The target is a tetratricopeptide repeat protein from Bacteroides.

Target sequence: MRVRHTKLLSLLFSLTTILLHAGEIPTDTLLAHFYNRAANLMEEGHYDEAQRSFDSAFATRNVKHSFMYPILLNEQATLLVYVGKTEEAFAMKKKCAPLPAADK

Starting nanobody, numbered sequentially rather than by an antibody scheme: QVQLVESGGGSVQPGGSLRLSCVVSGYTFSRRASGWFRQVPGKGLEWVSGIYESDGITYYADSVKGRFTISQDNAKNTVYLQMNSLKPEDTAMYYCAAFGSTRKSRISKMYWGKGTQVTVSS

Here is the predicted structure of the unmutated complex.
């Protein structure tokens, strides 16, 4: 059993609070929003919508300098596997060098 | 169900210290990364610090480098934020966040705590 409305409410609360209190939304806040939206859509099998949410994440200013960037690359690769784009997924995983892949 | 519970917030004078704890519960949760965020009234949510589970490498926002230390105790499923040399600008609601997956879903997600208040004032 999934706690879908609890996750959604938590995400919506965080984003609503940010919008009510901020003139500028921090990069990591936007990335967390776009990622969790993509993850929920992937769970529901809505892969095209999930891809669009990843696209929004990668278009976010300064995404490559974010703590979230290695996470985004790894999870984008997962979506690519789900839609049968295995070669693209493999190429994306190579960009995840700082991500917690196995230590050597 | 994954739950993150922060504790250790409170009021302190400038220059003081506090240690925040975040207990991650849910035996089915496989945590891959953890972090702390904060929200100042009238401003957006600001990332403070993060740690990746696999290699233990820590990251800090420039505004807290040298003053704050993130750590973890995996046996207790707990993430800590040691906050030293506190300034009035550090006054905020502090949220723990964790990235990971449950046994019922291989898709990792960000999970958030309810927050703990830190107030730094004379």
């Amino acid at each position: 059993m999934r706690v879908r409305h609890t996750k959604l409410l938590s995400l919506l609360f965080s984003l609503t609070t940010i919008l009510l209190h901020a003139g500028e939304i921090p990069t990591d806040t936007l990335l967390a929003h776009f990622y969790n939206r993509a993850a929920n859509l992937m769970e529901e099998g809505h892969y095209d919508e999930a891809q669009r949410s990843f696209d929004s994440a990668f278009a976010t200013r300064n995404v490559k300098h974010s703590f979230m960037y290695p996470i985004l690359l790894n999870e984008q690769a997962t979506l690519l596997v789900y839609v049968g784009k295995t070669e693209e997924a493999f190429a994306m995983k190579k960009k995840c060098a700082p991500l917690p892949a196995a230590d050597k | 169900q994954v739950q993150l519970v922060e504790s250790g917030g409170g009021s302190v004078q400038p220059g003081g210290s506090l240690r925040l704890s975040c207990v991650v519960s849910g035996y089915t949760f496989s945590r891959r990364a953890s972090g702390w965020f904060r929200q100042v009234p009238g401003k957006g949510l600001e990332w403070v610090s993060g740690i990746y589970e696999s290699d233990g490498i820590t990251y800090y926002a420039d505004s807290v480098k040298g003053r704050f230390t993130i750590s973890q105790d995996n046996a207790k499923n707990t993430v800590y934020l040691q906050m030293n040399s506190l300034k009035p600008e550090d006054t905020a609601m502090y949220y723990c966040a964790a990235f990971g997956s449950t046994r019922k879903s291989r898709i990792s997600k960000m999970y958030w705590g309810k927050g703990t208040q830190v107030t730094v004032s004379s």

All structures and binding outcomes described here are computed predictions, not measurements.

## Mutant 1: M110L

Leucine replaces Met110 in the binder's CDR3. The starting design has no reliable pose, so methionine has no assignable contacts. The replacement is predicted to leave the stability of the complex about the same. The pose stays uncertain, and the starting sequence remains the working design.

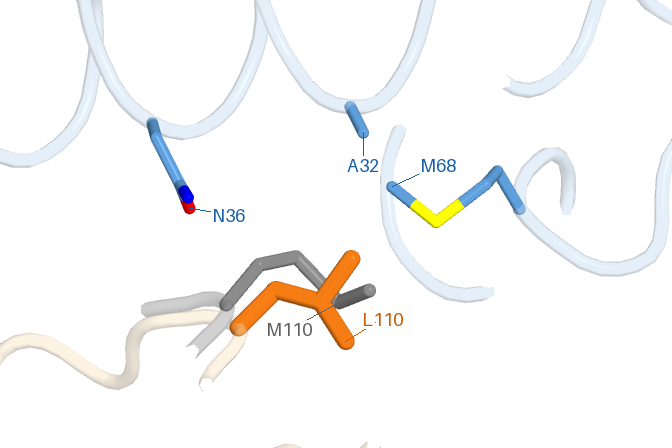
M110L near target Ala32, Asn36 and Met68, with the old side chain gray, the new one orange and target residues blue. Each close-up shows one of several predicted models, with close polar atoms joined by dashes; the text counts only contacts that most of the models share.

## Mutant 2: R32Y/K109R

Arg32 in CDR1 becomes tyrosine and Lys109 in CDR3 becomes arginine; neither has defined partners yet. Predicted stability is essentially unchanged. With the binder still unplaced, little can be learned about either position, and the pair is dropped.

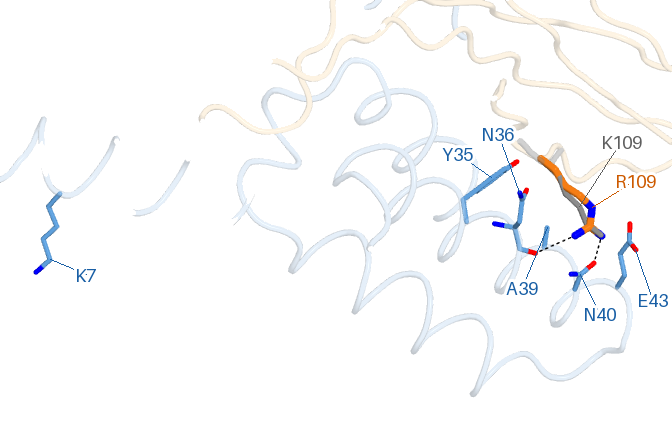
K109R near target Tyr35, Asn36, Asn40 and Glu43.

## Mutant 3: M110I

Met110, still without known contacts, becomes isoleucine. This is predicted to stabilize the complex, and the mutant becomes the working design. A credible pose appears, with Ile110 packed against target Ala32, Tyr35, Asn36 and Met68 and its backbone hydrogen-bonded to Asn36. Leucine is similarly hydrophobic but gave no such gain, so shape probably matters: isoleucine branches next to the backbone, which may steady it against this helical surface.

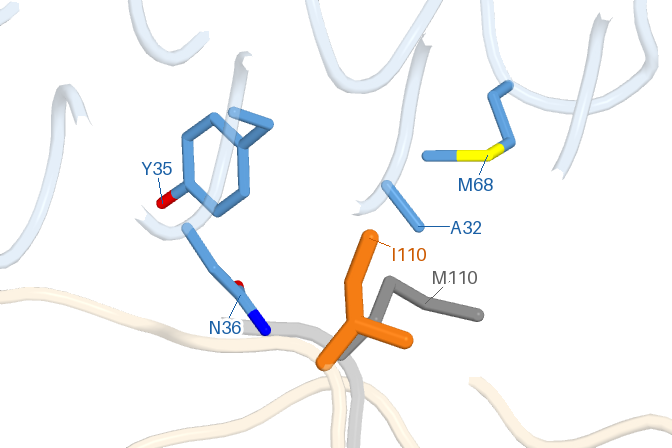
M110I beside target Ala32, Tyr35, Asn36 and Met68, with the old binder laid onto the new pose.

## Mutant 4: Y52I/F99L

Two binder aromatics become aliphatic. Tyr52 in CDR2 hydrogen-bonds to the backbone of target Phe67 and packs against Phe67, Pro98 and Leu99. Phe99 in CDR3 contacts target Tyr35, Ile71, Glu75 and Leu99. The pair is predicted to destabilize the complex severely, and no dependable pose remains. Smaller side chains may leave these surfaces poorly covered, though neither replacement can be blamed alone.

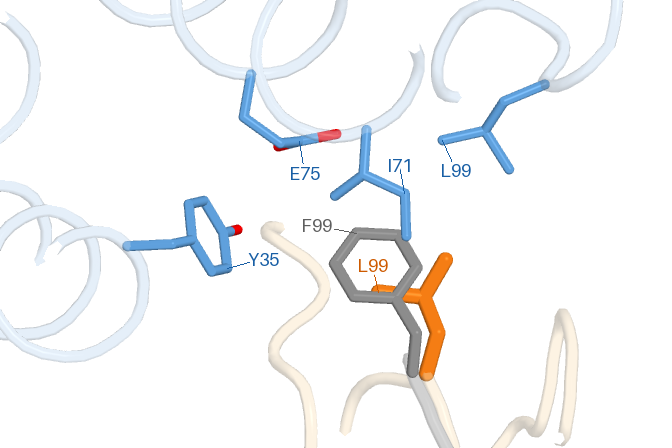
F99L near target Tyr35, Ile71, Glu75 and Leu99, with the mutant laid onto the earlier pose.

## Mutant 5: S54L

Leucine replaces Ser54, a CDR2 residue resting against target Pro100. The prediction is a less stable complex. The binder shifts and Leu54 only grazes Pro100, suggesting that the larger side chain fits poorly beside this loop.

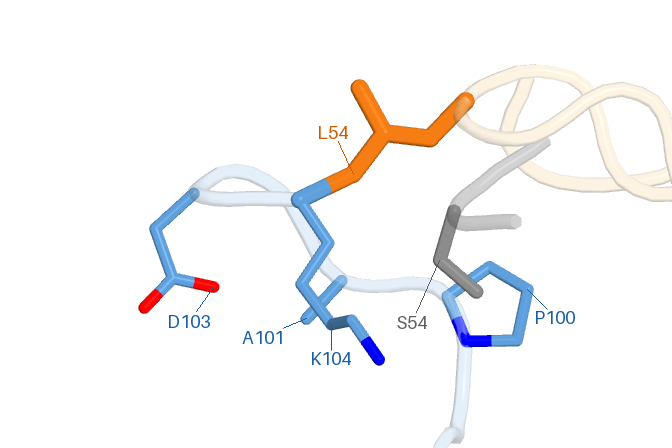
S54L near target Pro100, Ala101, Asp103 and Lys104, with the old binder laid onto the new pose.

## Mutant 6: F99S/I110Y

Binder Phe99, which lies on the target patch around Ile71, becomes serine, while Ile110, which packs around target Asn36, becomes tyrosine. Together they are predicted to destabilize the complex greatly. The pose is no longer well defined. Lost hydrophobic surface at 99, excess bulk at 110, or both could be responsible.

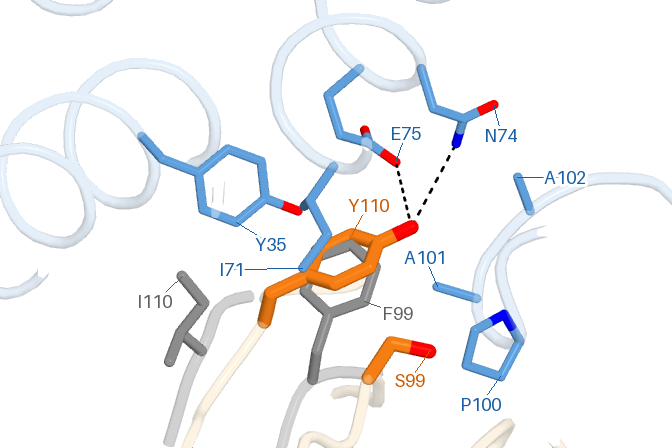
F99S/I110Y with target residues including Tyr35, Ile71, Asn74 and Glu75.

## Mutant 7: Y59I

Tyr59 in CDR2, which has no persistent target contact, becomes isoleucine. This replacement is predicted to destabilize the complex. Ile59 does pack against target Phe67, but the binder moves, and the new contact may not compensate for the rearrangement.

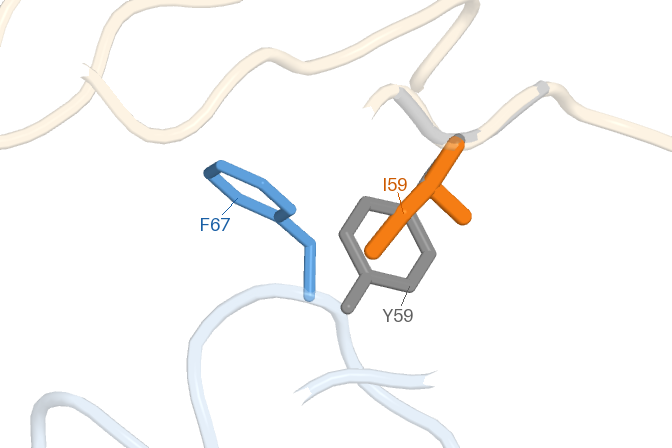
Y59I beside target Phe67, with the old binder laid onto the new pose.

## Mutant 8: Y52R/T58I

In CDR2, arginine replaces Tyr52, the partner of target Phe67, Pro98 and Leu99, and isoleucine replaces Thr58, which makes no lasting contact. A large destabilization is predicted, and the binder cannot be placed reliably. A flexible, charged side chain plausibly suits this nonpolar surface less than a ring does, but T58I may also contribute.

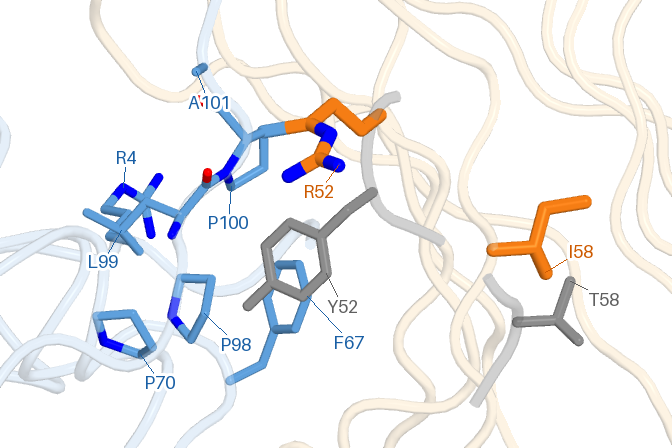
Y52R/T58I with target residues including Phe67, Pro70, Pro98 and Leu99.

## Mutant 9: I51Y

Tyrosine replaces Ile51, a CDR2 residue with no consistent target partner. The mutant is predicted to stabilize the complex and is carried forward alongside Ile110. Tyr51 only brushes target Phe67, but the pose adjusts and binder Tyr59 gains packing against target Leu99. The benefit therefore seems indirect, perhaps through repositioning of CDR2.

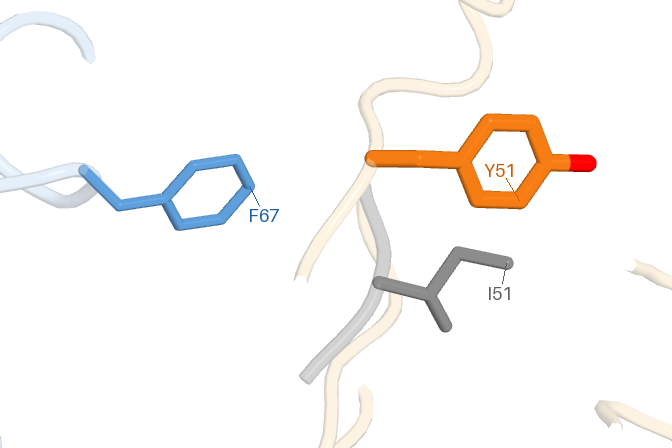
I51Y beside target Phe67.

## Mutant 10: I110M

Binder Ile110 now packs against target Tyr35 and Asn36, with a backbone hydrogen bond to Asn36. Restoring methionine is predicted to destabilize the complex. In the shifted pose, the hydrogen bond survives but the packing does not, supporting the idea that isoleucine's compact shape supplies the fit.

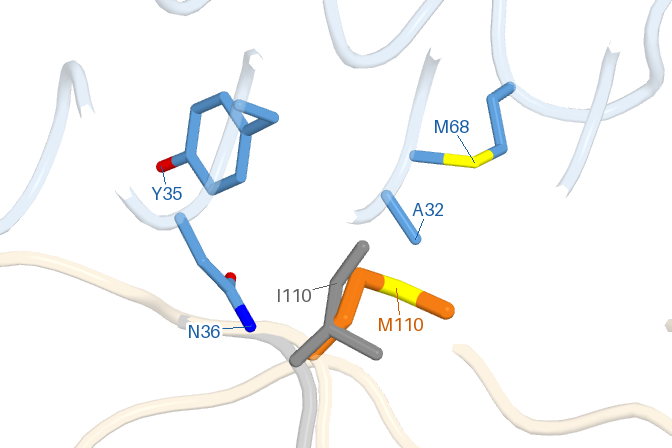
I110M near target Ala32, Tyr35, Asn36 and Met68.

## Mutant 11: I110H

Histidine takes the place of the same isoleucine, which rests on target Tyr35 and Asn36. The complex is predicted to be far less stable, with no trustworthy pose. A flat, polar ring is probably a poor substitute for a branched hydrocarbon here.

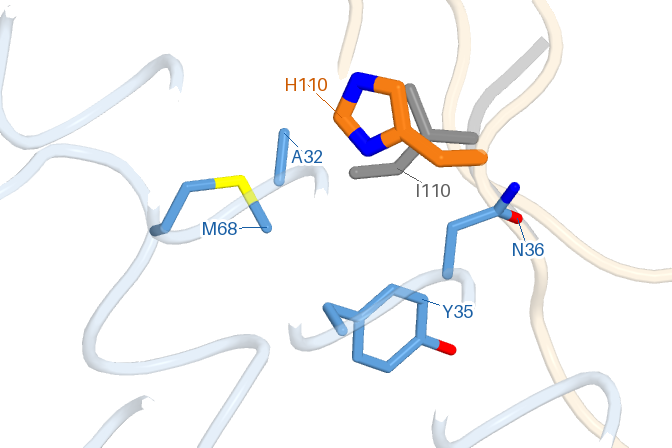
I110H near target Ala32, Tyr35, Asn36 and Met68.

## Mutant 12: F99Y/I110Y

Tyrosine replaces both binder Phe99, which contacts target Tyr35, Ile71 and Glu75, and Ile110, which contacts target Tyr35 and Asn36. The combination is predicted to destabilize the complex sharply, leaving its geometry uncertain. Every ring tried at 110 accompanies a large loss, which points to that position, although the added hydroxyl at 99 is not tested separately.

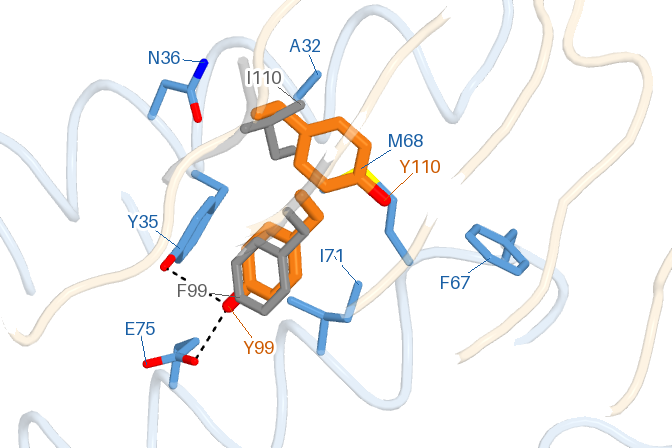
F99Y/I110Y with target residues including Tyr35, Asn36, Met68, Ile71 and Glu75.

## Mutant 13: Y59F

In the working design, binder Tyr59 packs against target Phe67, Leu99 and Pro100 and hydrogen-bonds to the Leu99 backbone. Removing its hydroxyl is predicted to destabilize the complex. Phe59 keeps only Phe67, although the shifted binder brings Arg32 onto target Ala102 and Ser54 onto target Pro100. The hydroxyl probably helps hold the ring against the target loop in this pose.

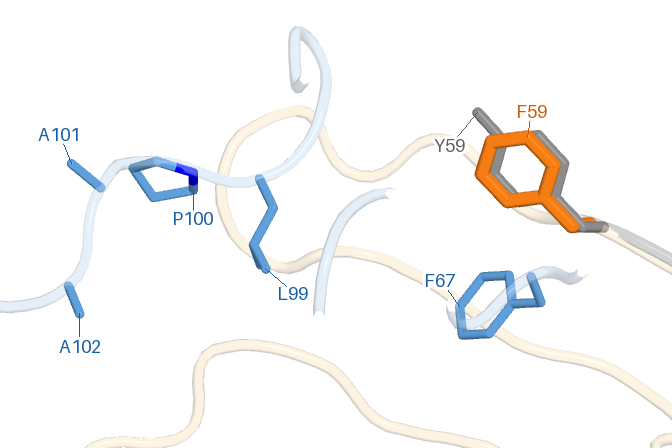
Y59F near target Phe67, Leu99 and Pro100.

## Mutant 14: K109L

Leucine replaces binder Lys109, which hydrogen-bonds to target Asn40 and forms a salt bridge with Glu43. The predicted result is a strong destabilization, with no convincing pose. Leucine can make neither interaction, so this polar patch appears to need a hydrogen-bond donor, likely a positively charged one.

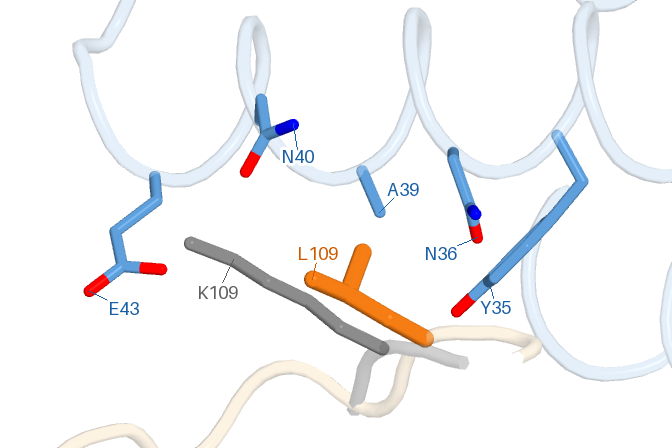
K109L near target Tyr35, Asn36, Ala39, Asn40 and Glu43.

## Mutant 15: S108V

Ser108 in CDR3, whose backbone hydrogen-bonds to target Tyr35, becomes valine. This is predicted to destabilize the complex. Val108 keeps the bond and packs against target Glu75, and binder Phe99 reaches target Met68. However, the shift separates Glu75 from binder Arg32 and Phe99, and breaks the hydrogen bond from binder Ser105 to target Glu43. Valine may crowd an acidic side chain that prefers polar neighbours.

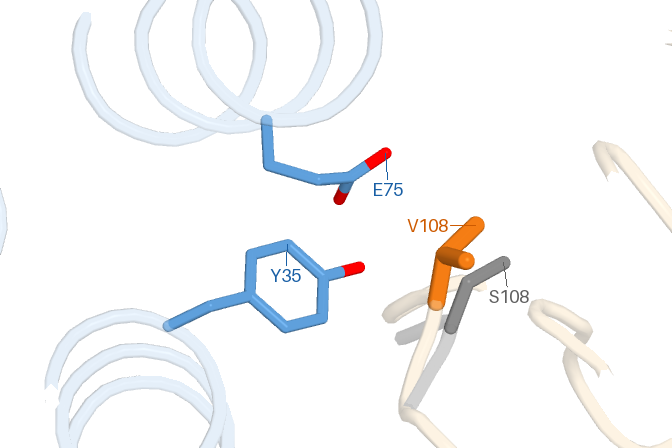
S108V beside target Tyr35 and Glu75.

## Mutant 16: S34T

Threonine adds a methyl group to Ser34, a CDR1 residue in faint contact with target Phe67. A less stable complex is predicted. Thr34 remains just as peripheral, but the binder moves. Its Arg32 and Ser54 gain hydrogen bonds to the backbones of target Pro100 and Pro98, respectively, and its Phe37 meets target Asp28, while its Tyr59 leaves target Leu99. These exchanges do not clearly explain the loss.

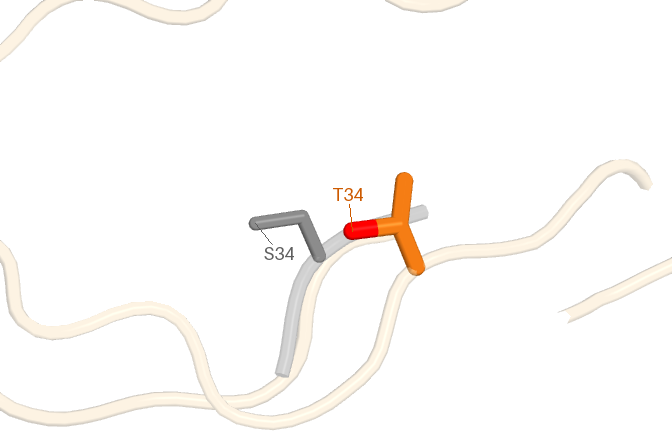
S34T, with no target residue close enough to be drawn.

## Mutant 17: R32I/R106P

Isoleucine replaces binder Arg32, which forms a salt bridge with target Glu75, and proline replaces Arg106, a CDR3 residue without a regular partner. The pair is predicted to stabilize the complex greatly and joins the working design.

Ile32 only skims target Ile71, and Pro106 target Glu43, but the interface reorganizes. Binder Ala33 packs against target Phe67, binder Phe99 trades target Glu75 for Met68, and the backbone of binder Ile107 takes over from Ser105 in hydrogen-bonding to Glu43. The gain probably comes from better seating of the loops, though this mutant cannot divide the credit.

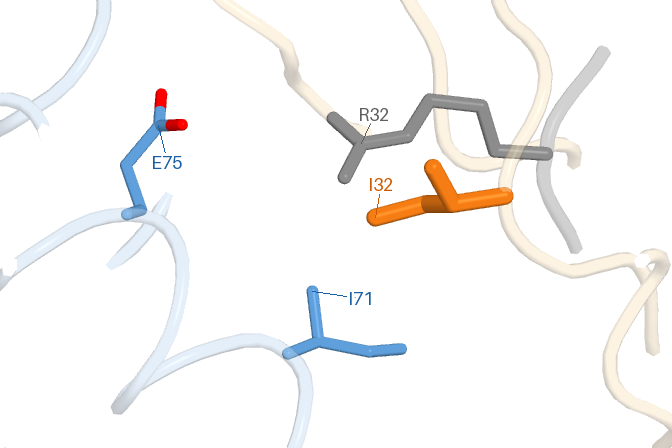
R32I beside target Ile71 and Glu75.

## Mutant 18: P106R

Binder Pro106, in light contact with target Glu43, reverts to arginine while Ile32 stays. The reversion is predicted to destabilize the complex, so proline is retained. Arg106 just reaches target Tyr82 and binder Lys109 gains packing against Glu43, but the Ile107 backbone loses its bond to Glu43. Proline thus contributes in its own right, probably by restricting CDR3 to a shape that presents this bond.

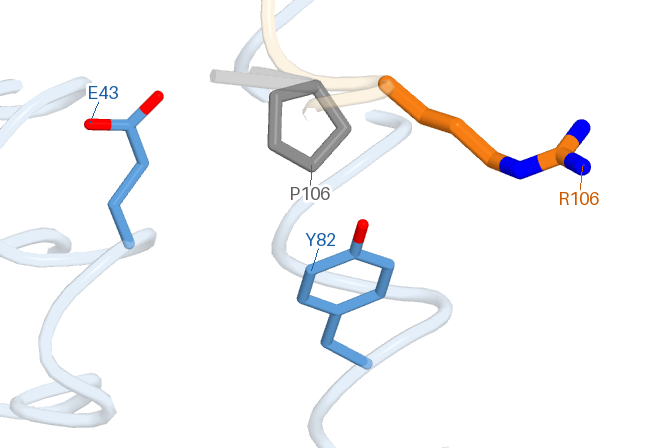
P106R near target Glu43 and Tyr82.

## What the target wants from a binder

The best design is mutant 17, carrying R32I/I51Y/R106P/M110I. It is predicted to form a far more stable complex than the starting nanobody, with a well-defined interface.

Final sequence: QVQLVESGGGSVQPGGSLRLSCVVSGYTFSRIASGWFRQVPGKGLEWVSGYYESDGITYYADSVKGRFTISQDNAKNTVYLQMNSLKPEDTAMYYCAAFGSTRKSPISKIYWGKGTQVTVSS

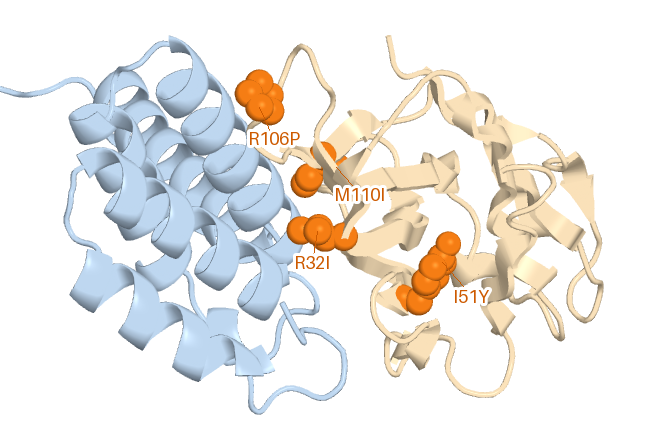
The whole final complex, with the target pale blue, the binder pale orange and side chains that differ from the start as orange spheres.

The predictions favor a constrained CDR3 lying along the target's helical surface. Proline at 106 appears to position Ile107, which packs against target Ala39, Met42, Glu43 and Tyr82. Small, polar Ser108 makes backbone hydrogen bonds to target Tyr35 and Glu75, and Lys109 hydrogen-bonds to target Asn40. Position 110 favors isoleucine, fitted against target Ala32, Tyr35 and Asn36.

Around target Phe67, the predictions favor keeping the binder's aromatics, although positions 52 and 99 are changed only in pairs. Binder Tyr52 contacts Phe67, Pro70 and Ile71, binder Phe99 covers Met68 and Ile71, and binder Ala33 and Tyr59 flank Phe67. Tyr51 seems to help indirectly. In the framework, Trp47 engages target Asp28 and Phe67, and the Leu45 backbone bonds to target Thr29.

The predictions disfavor rings or methionine at binder position 110, leucine at 109, loss of the tyrosine at 59, and extra bulk at 34, 54 or 108. An added contact is not enough in itself: several mutants gain one while the pose shifts and predicted stability falls.